# Designing a minibinder for an adenylate/guanylate cyclase domain-containing protein

The target is an adenylate/guanylate cyclase domain-containing protein from a Chloroflexota bacterium.

Target sequence: MSLPTGTVTFFFSDIEGSTRLIQQLGERYPDVLLAHHTVLRQALAEHGGSELRTEGDSFFIVFGSALDACSGAAAAQQALQSHAWPEGGRVQVRIGLHTGEATLVGNEYLGLDVHRRCSSRKRRARSSITCFHPA

Starting binder: ELPLLPPPEGDVVFDPNSYIEIELPGDKRIELQVKGDFVLIRDGDKPYIFPFDDFPLFIARILEA

The two are predicted to dock like this:
């Protein structure tokens, strides 16, 4: 309800390879995008996130606690992985979390740039495949 | 109760396109990936895996440091 102040954690996300996903799914893409929104909103709200903005496949959320933000992001990833996506419609999400001091003037964060950090510049997120040994 | 060792079971293949990157003060960065009931965490170059159910305790420790 009320937006947090002081030290806060911002959450940014978008769908990896969304252009290819749109092409593969065609008429089914809107339902997949909607399911993605529903899964994210559920997980993030359960961990105390306040939605600031949603633009297409991109989410912008604020948390009053870095622990809650990390827990919510992990829960969101687990839920997305467990969701029954249609063939070729598996949604993969990149999430960035940033903790900093926030000044709230009215109901707007001073100096907030929703395109600035994780979504527009992309972290050095490489296609790093983590291989752990067989038993 | 922090899990410090990887699980003893077989291969866990994490999806590199589904990740969480945490930027902390002091230019620290931590990367997380989730697969089933396991979380892969990278703090610098050292990766390790712990059970998802232990995640809140583990993350609290990382954020405290």
């Amino acid at each position: 309800m009320s937006l947090p102040t002081g030290t806060v954690t911002f959450f940014f996300s978008d769908i990896e390879g969304s252009t290819r996903l749109i092409q593969q799914l065609g008429e089914r893409y809107p339902d997949v995008l909607l399911a993605h929104h529903t899964v994210l909103r559920q997980a993030l709200a359960e961990h105390g996130g306040s939605e600031l903005r949603t633009e297409g496949d991109s989410f912008f959320i604020v948390f009053g606690s870095a622990l809650d933000a990390c827990s919510g992001a992990a829960a969101a990833q687990q839920a997305l992985q467990s969701h029954a996506w249609p063939e070729g419609g598996r949604v993969q999400v990149r999430i960035g979390l940033h903790t900093g001091e926030a000044t709230l003037v009215g109901n707007e964060y001073l100096g907030l740039d929703v395109h600035r950090r994780c979504s527009s510049r992309k972290r050095r997120a490489r296609s790093s495949i983590t291989c752990f040994h067989p038993a | 109760e922090l899990p410090l060792l990887p699980p003893p079971e077989g291969d866990v293949v994490f999806d590199p396109n589904s990740y969480i990157e945490i930027e902390l003060p002091g230019d620290k960065r931590i990367e997380l990936q989730v697969k089933g009931d396991f979380v892969l965490i990278r703090d610098g170059d050292k990766p390790y895996i712990f059970p998802f159910d232990d995640f809140p305790l583990f993350i609290a420790r990382i954020l405290e440091a």

All structures and binding outcomes here are computed predictions, not measurements.

## 1. P47L

With P47L, the variant ranks lower than the starting design, which remains the parent sequence. Neither proline nor leucine holds a target contact at this spot in the binder's fourth strand. The pose shifts, and binder Asp15 and Asn17 stop resting against target Gln92, although binder Ser18 starts to. The effect appears indirect.

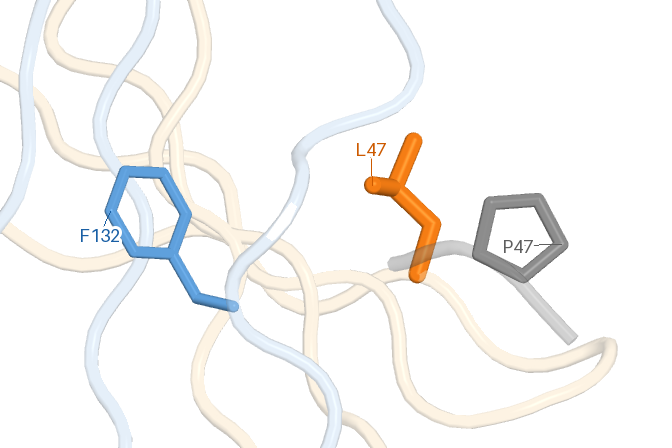
P47L with target Phe132, showing the old side chain in gray, the new one in orange and the target in blue. Only one of the repeated predictions is pictured each time, with dashes for its possible hydrogen bonds; the text goes by what most predictions agree on, which may be fewer bonds.

## 2. S18R + Y19L

Predicted affinity is lower for S18R + Y19L, both in the loop before the binder's first strand. Arg18 gains hydrogen bonds to target Gln77 and Gln81, but puts its positive charge near target Arg90, where repulsion may offset them. Leu19 keeps tyrosine's backbone bond to target Ile95 while losing its contacts with Gln77, Val93 and Arg94.

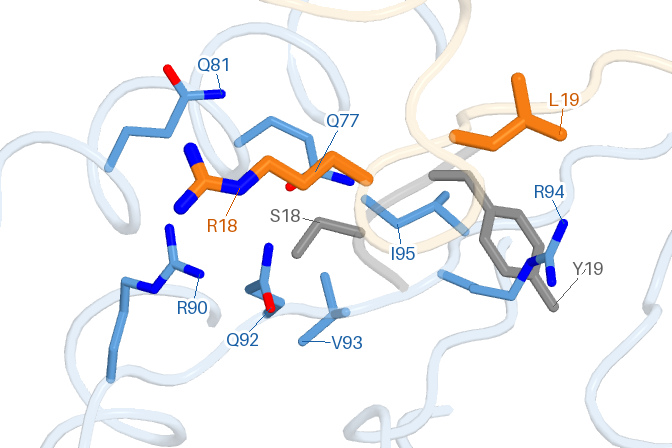
Y19L and S18R with target residues including Gln77, Gln81, Arg90 and Ile95.

## 3. D15N + V34I + I59T

D15N + V34I + I59T scores below the parent sequence. In the binder's loop, Asn15 loses aspartate's hydrogen bond to target Gln92. On the helix, the smaller, more polar Thr59 still meets target Cys70 but no longer Leu67. Ile34, on the second strand, preserves valine's contacts, so the other replacements look likelier to be responsible.

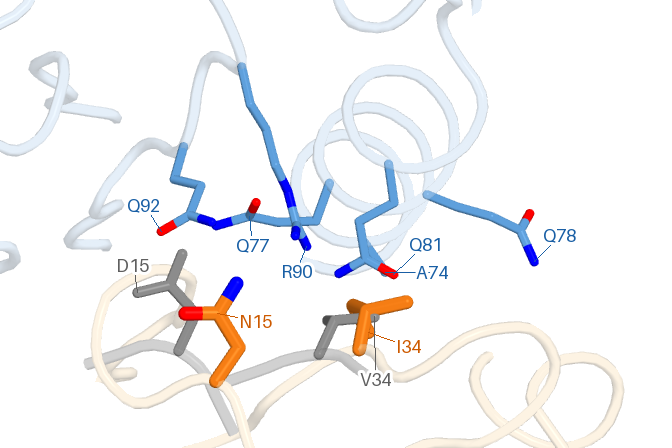
V34I and D15N with target Ala74, Gln77, Gln78, Gln81, Arg90 and Gln92.

## 4. K35R

K35R brings a predicted loss. Lysine and arginine carry the same charge, and each only grazes target Gln81 from the binder's second strand, so the local contacts explain little. The cost may come from a shifted pose, which loosens binder Asp15 against target Gln92 and binder Ile59 against target Leu67.

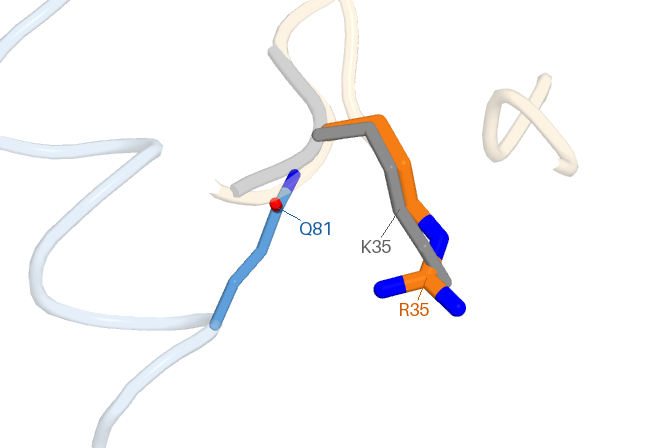
K35R beside target Gln81.

## 5. L40F

The L40F variant is expected to be a weaker binder. This position on the binder's third strand has no lasting target contact before or after. Elsewhere, binder Tyr19 loses its backbone bond to target Val93, while binder Ser18 gains a hydrogen bond to target Gln77. The bulkier ring may act through the binder's own fold.

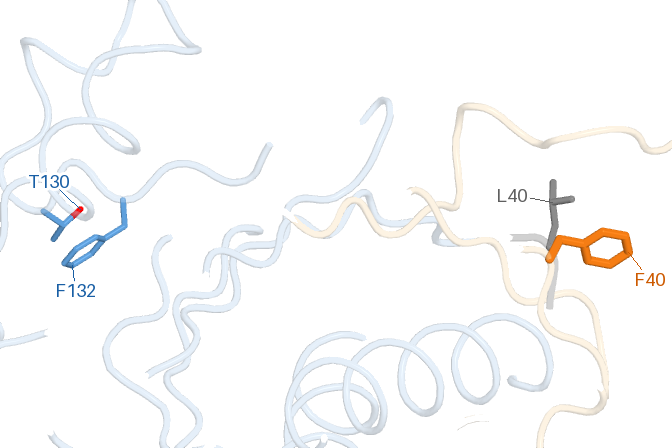
L40F with target Thr130 and Phe132.

## 6. V12A + D15P + P47L

Together, V12A + D15P + P47L rank lower. Binder positions 12 and 47 stay out of regular contact, and Pro15 lacks the polar side chain that bonded to target Gln92. The pose moves, and binder Tyr19 loses its backbone pairing with target Val93 and Ile95. Since P47L is unfavorable alone, the new proline need not be the cause.

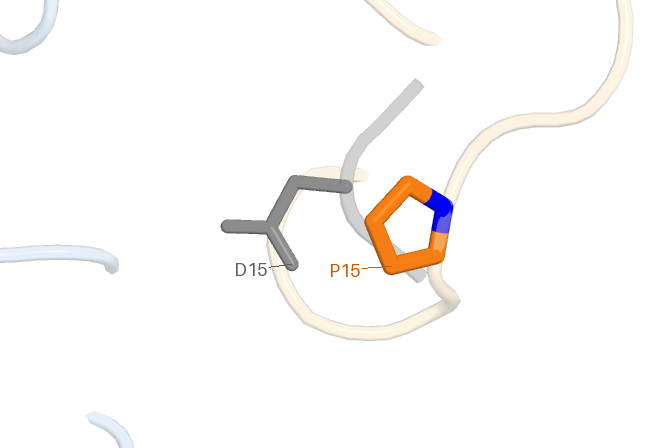
D15P, with the old binder laid onto the new pose and no target residue near enough to draw.

## 7. I22R

Predicted affinity is far lower with I22R. In the parent sequence, Ile22 on the first strand nestles against target Cys70 and Leu97. With arginine there, the complex cannot be modeled reliably. A long, charged side chain is probably a poor match for this nonpolar patch, since burying a charge means stripping away its water.

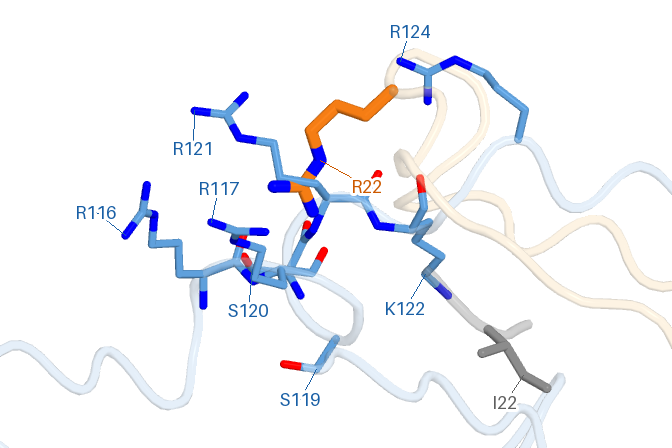
I22R laid onto the earlier design's pose, with target residues including Arg116, Arg117, Arg121 and Arg124.

## 8. D15S + Y19L + D37E

D15S + Y19L + D37E ranks about level with the parent sequence, which is retained. All are in binder loops. Ser15 gives up the hydrogen bond to target Gln92, Leu19 keeps only the backbone bond to target Ile95, and Glu37 brushes target Gln78 as aspartate does. Binder Asn17 now bonds to target Gln92, which may compensate. Neither Asp15 nor Tyr19 seems indispensable to the binder.

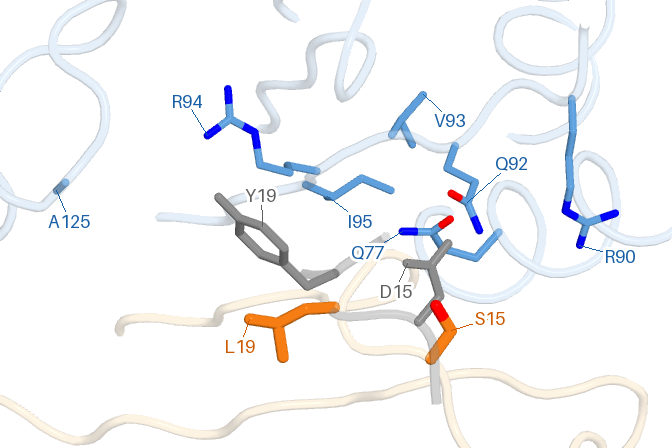
Y19L and D15S with target residues including Gln77, Gln92, Arg94 and Ile95.

## 9. P16F + R42Q + L63N

P16F + R42Q + L63N produces a large predicted loss, and the binder's placement becomes uncertain. Its Pro16, in the loop, and Arg42, on the third strand, have no persistent target contacts to lose. Leu63 on the helix lies against target Ala66 and Leu67, so a polar asparagine there is a plausible cause, though it is not tested alone.

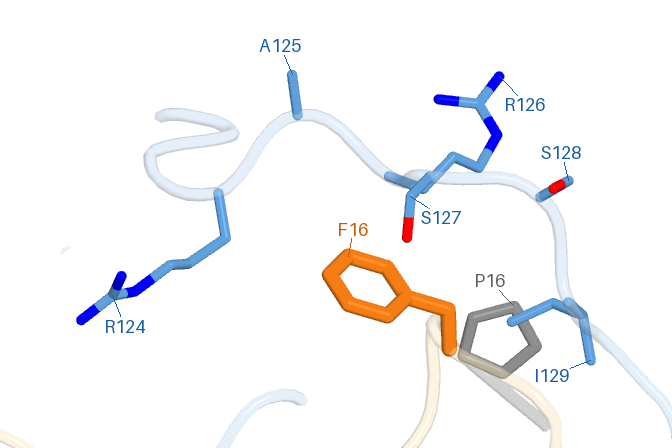
P16F with the target stretch from Arg124 to Ile129.

## 10. S18Q + I20H + E21D

The variant carrying S18Q + I20H + E21D scores far below the parent sequence and has no dependable pose. Binder Ser18 is peripheral, but Ile20 on the first strand fits among target Ala73, Ala74, Gln77, Ile95 and Leu97, and binder Glu21 pairs its backbone with target Ile95 and Leu97. Polar histidine may suit that mostly hydrophobic site badly, and aspartate generally disfavors strands. Their effects cannot be separated here.

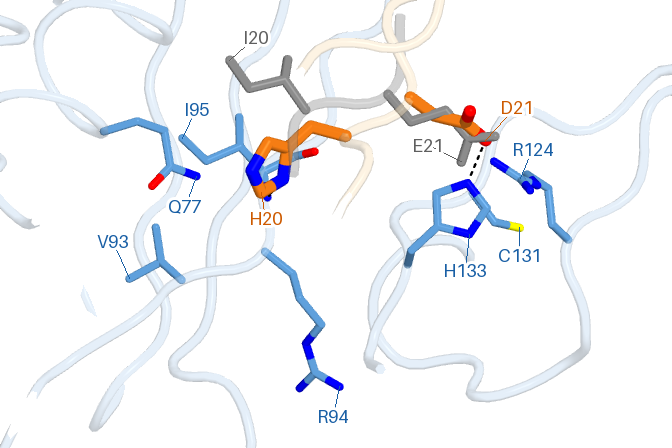
I20H and E21D with target residues including Gln77, Val93, Arg94 and Ile95.

## 11. P16Y + K35N + F52S

P16Y + K35N + F52S is expected to make a much weaker binder. No trustworthy complex emerges. Of the binder residues replaced, only Phe52 on the helix has substantial contacts, covering target Ala74, Ala75 and Gln78. Small, polar serine probably cannot stand in for that ring, although the other replacements may contribute.

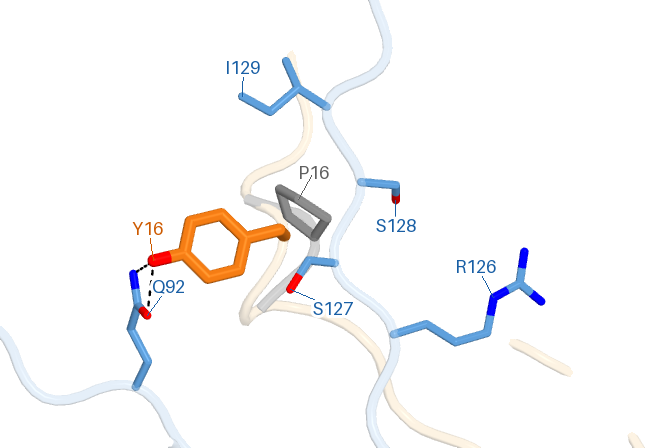
P16Y with target Gln92 and Arg126 through Ile129.

## 12. S18R

On its own, S18R ranks lower. The binder's loop serine only skims target Gln77, Gln92 and Val93, and the arginine variant cannot be placed with confidence. Repulsion from target Arg90, suggested by variant 2, is possible, but there are no reliable new contacts to confirm it.

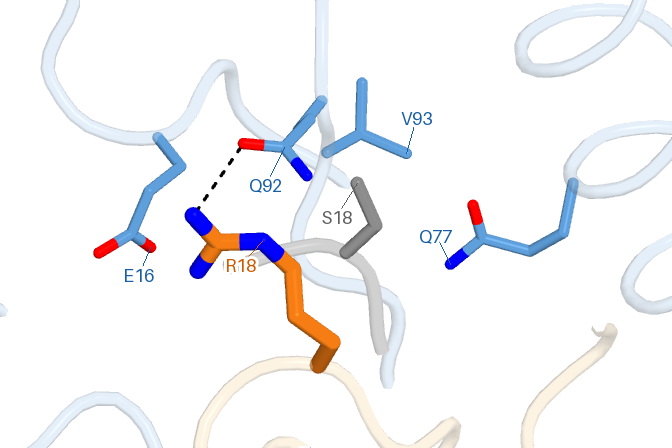
S18R with target Glu16, Gln77, Gln92 and Val93.

## 13. P16Q + Y19N + V34Y

For P16Q + Y19N + V34Y, predicted affinity is far lower, and the binding mode is unresolved. Binder Pro16 has no stable target contact, whereas Tyr19 runs along target Val93 to Ile95 and binder Val34 fits against target Ala74, Gln77 and Gln78. Because variant 8 tolerates losing the ring at binder position 19, crowding by Tyr34 is a reasonable but unproven explanation.

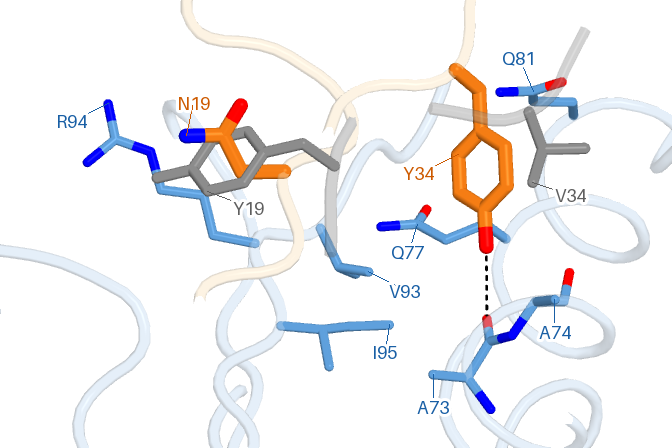
Y19N and V34Y with target residues including Ala74, Gln77, Gln81 and Arg94.

## 14. N17D + Q33D

N17D + Q33D gives a predicted loss. In the binder's loop, Asp17 touches target Glu16 and Gln92 as asparagine does, but its negative charge probably repels the glutamate. Position 33 on the binder's second strand stays out of steady contact. As the pose shifts, binder Asp15 lets go of target Gln92, and binder Tyr19 unpairs from target Val93.

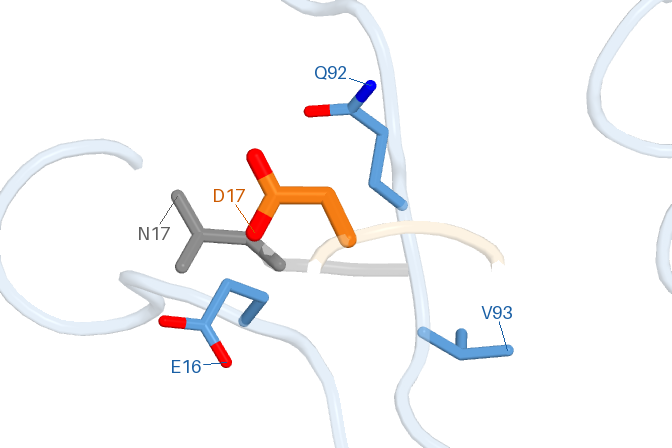
N17D with target Glu16, Gln92 and Val93.

## 15. S18K

S18K scores below the parent sequence, still the starting design. Unlike the lightly engaged serine, the binder's Lys18 forms a salt bridge with target Glu16. However, the pose changes, separating binder Asp15 from target Gln92 and binder Asn17 from target Glu16. The new charge pair apparently does not repay what the loop gives up.

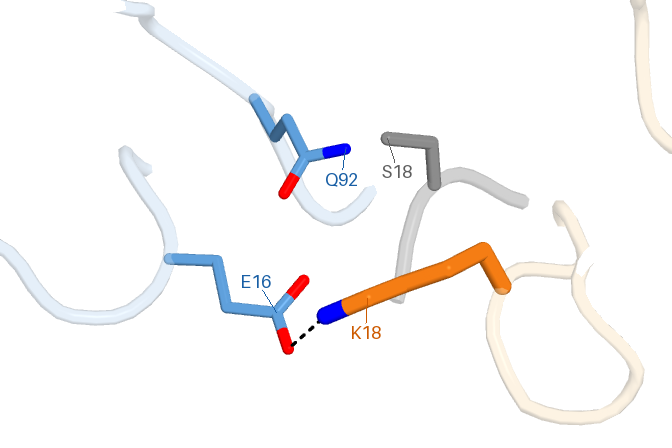
S18K with target Glu16 and Gln92, the old binder laid onto the new pose.

## 16. E21V + P56R

Predicted affinity is higher with E21V + P56R, and this variant becomes the parent sequence. On the binder's helix, Pro56 hardly reaches target Leu67. Arg56 lies against target Leu67 and Ser71, hydrogen bonds to that serine and forms a salt bridge with target Asp68.

Binder Val21 keeps glutamate's backbone pairing with target Ile95 and Leu97 in the shifted pose. The arginine offers the most visible explanation, but valine favors strands and removing proline may steady the helix, so neither replacement gets sole credit.

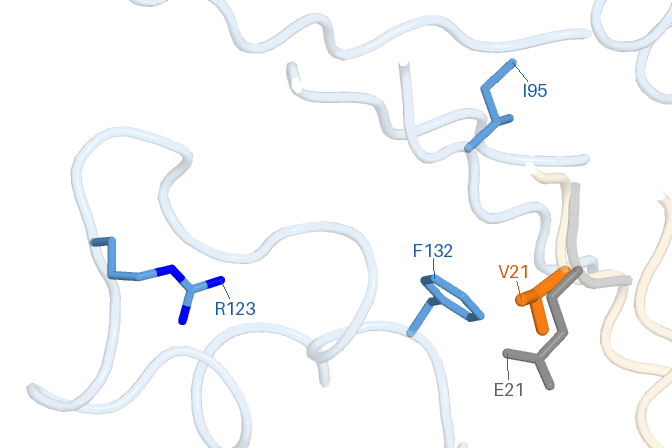
E21V with target Ile95, Arg123 and Phe132.

## 17. L32M

L32M ranks higher and joins the parent sequence. On the binder's second strand, Leu32 has no consistent target contact, while flexible Met32 just reaches target Cys70 and Ala74. The first strand gains too: Ile22 settles against target Leu97, binder Glu23 pairs its backbone with target Thr99, and binder Pro25 meets that same threonine. Binder Phe55 loses contact with target Ser71. Methionine may help mainly by letting the neighboring strand seat better.

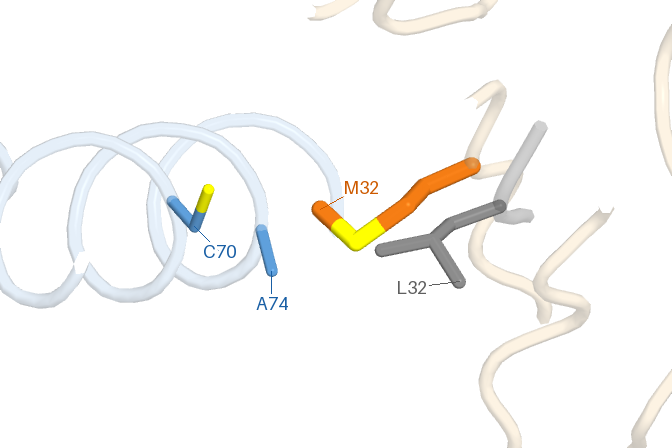
L32M with target Cys70 and Ala74.

## 18. Y19H + R29K + V34F

Y19H + R29K + V34F scores far below the current parent sequence, leaving no credible pose. Before the change, binder Tyr19 leans on target Arg94 and Thr130, binder Arg29 only grazes target Ile129, and binder Val34 sits against target Ala74, Gln77 and Gln78. As in variant 13, an aromatic ring at binder position 34 may be too large, but both variants also alter position 19.

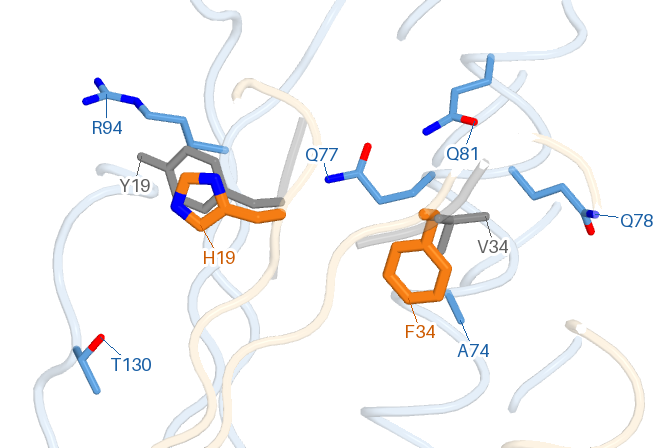
Y19H and V34F with target Ala74, Gln77, Gln78, Gln81, Arg94 and Thr130.

## 19. Y19L + I22A + F55L

Y19L + I22A + F55L yields a predicted gain and is carried forward. Each binder side chain shrinks. Leu19 in the loop retains only the backbone bond to target Ile95. Ala22 on the first strand still touches target Leu97 but not Cys70. Leu55 on the helix trades phenylalanine's contact with target Ala74 for a light touch on Cys70, Ser71 and Ala74.

The pose adjusts: the backbone of binder Ser18 bonds to target Gln77, and binder Glu23 gains contacts with target His98 and Thr99, while binder Ala60 leaves target Leu67. Less bulk may allow a better overall fit, though no replacement is isolated.

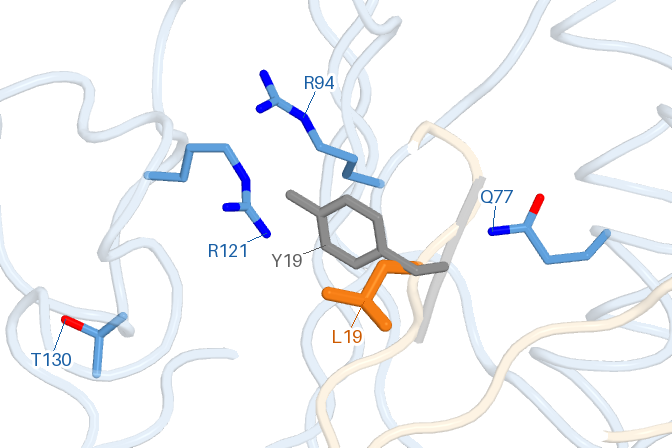
Y19L with target Gln77, Arg94, Arg121 and Thr130.

## What this target wants from a binder

The best design is variant 19, which ranks far higher than the start and carries Y19L + E21V + I22A + L32M + F55L + P56R.

Final sequence: ELPLLPPPEGDVVFDPNSLIVAELPGDKRIEMQVKGDFVLIRDGDKPYIFPFDDLRLFIARILEA

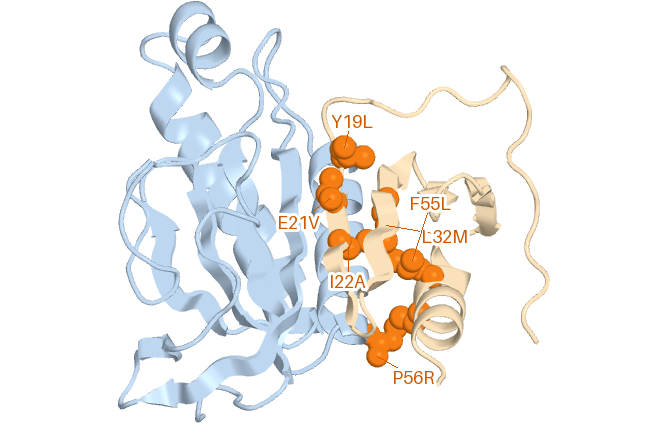
The whole final complex, with the target pale blue, the binder pale orange and side chains that differ from the start as orange spheres.

The predictions favor a binder that extends the target's sheet. Binder positions 19, 21 and 23 pair their backbones with target Ile95, Leu97 and Thr99, and a strand-friendly valine fits at 21. In the final model, binder Glu23 also hydrogen bonds to target His98 and forms a salt bridge with target Arg117.

They also favor nonpolar side chains of suitable size along the target's helix. Binder Ile20 bridges that helix and the target's strand. Binder Val34 and Phe52 cover the area around target Ala74 and Gln78, while binder Leu24, Met32, Ile59 and Leu63 cover the patch at target Leu67 and Cys70. Alanine at binder position 22 and leucine at 55 suffice in the final combination.

At the edges, the favored design matches charges, setting binder Arg56 against target Asp68 and binder Asp15 against target Arg90, while keeping its positions 17 and 18 neutral.

Single replacements in the binder argue most strongly against arginine at 22, and also against a positive charge at 18. K35R, L40F and P47L show that positions with little or no target contact can still lower predicted affinity. Combined replacements suggest, less certainly, avoiding polar residues at 20, 52, 59 and 63, aromatic rings at 34, and a negative charge at 17.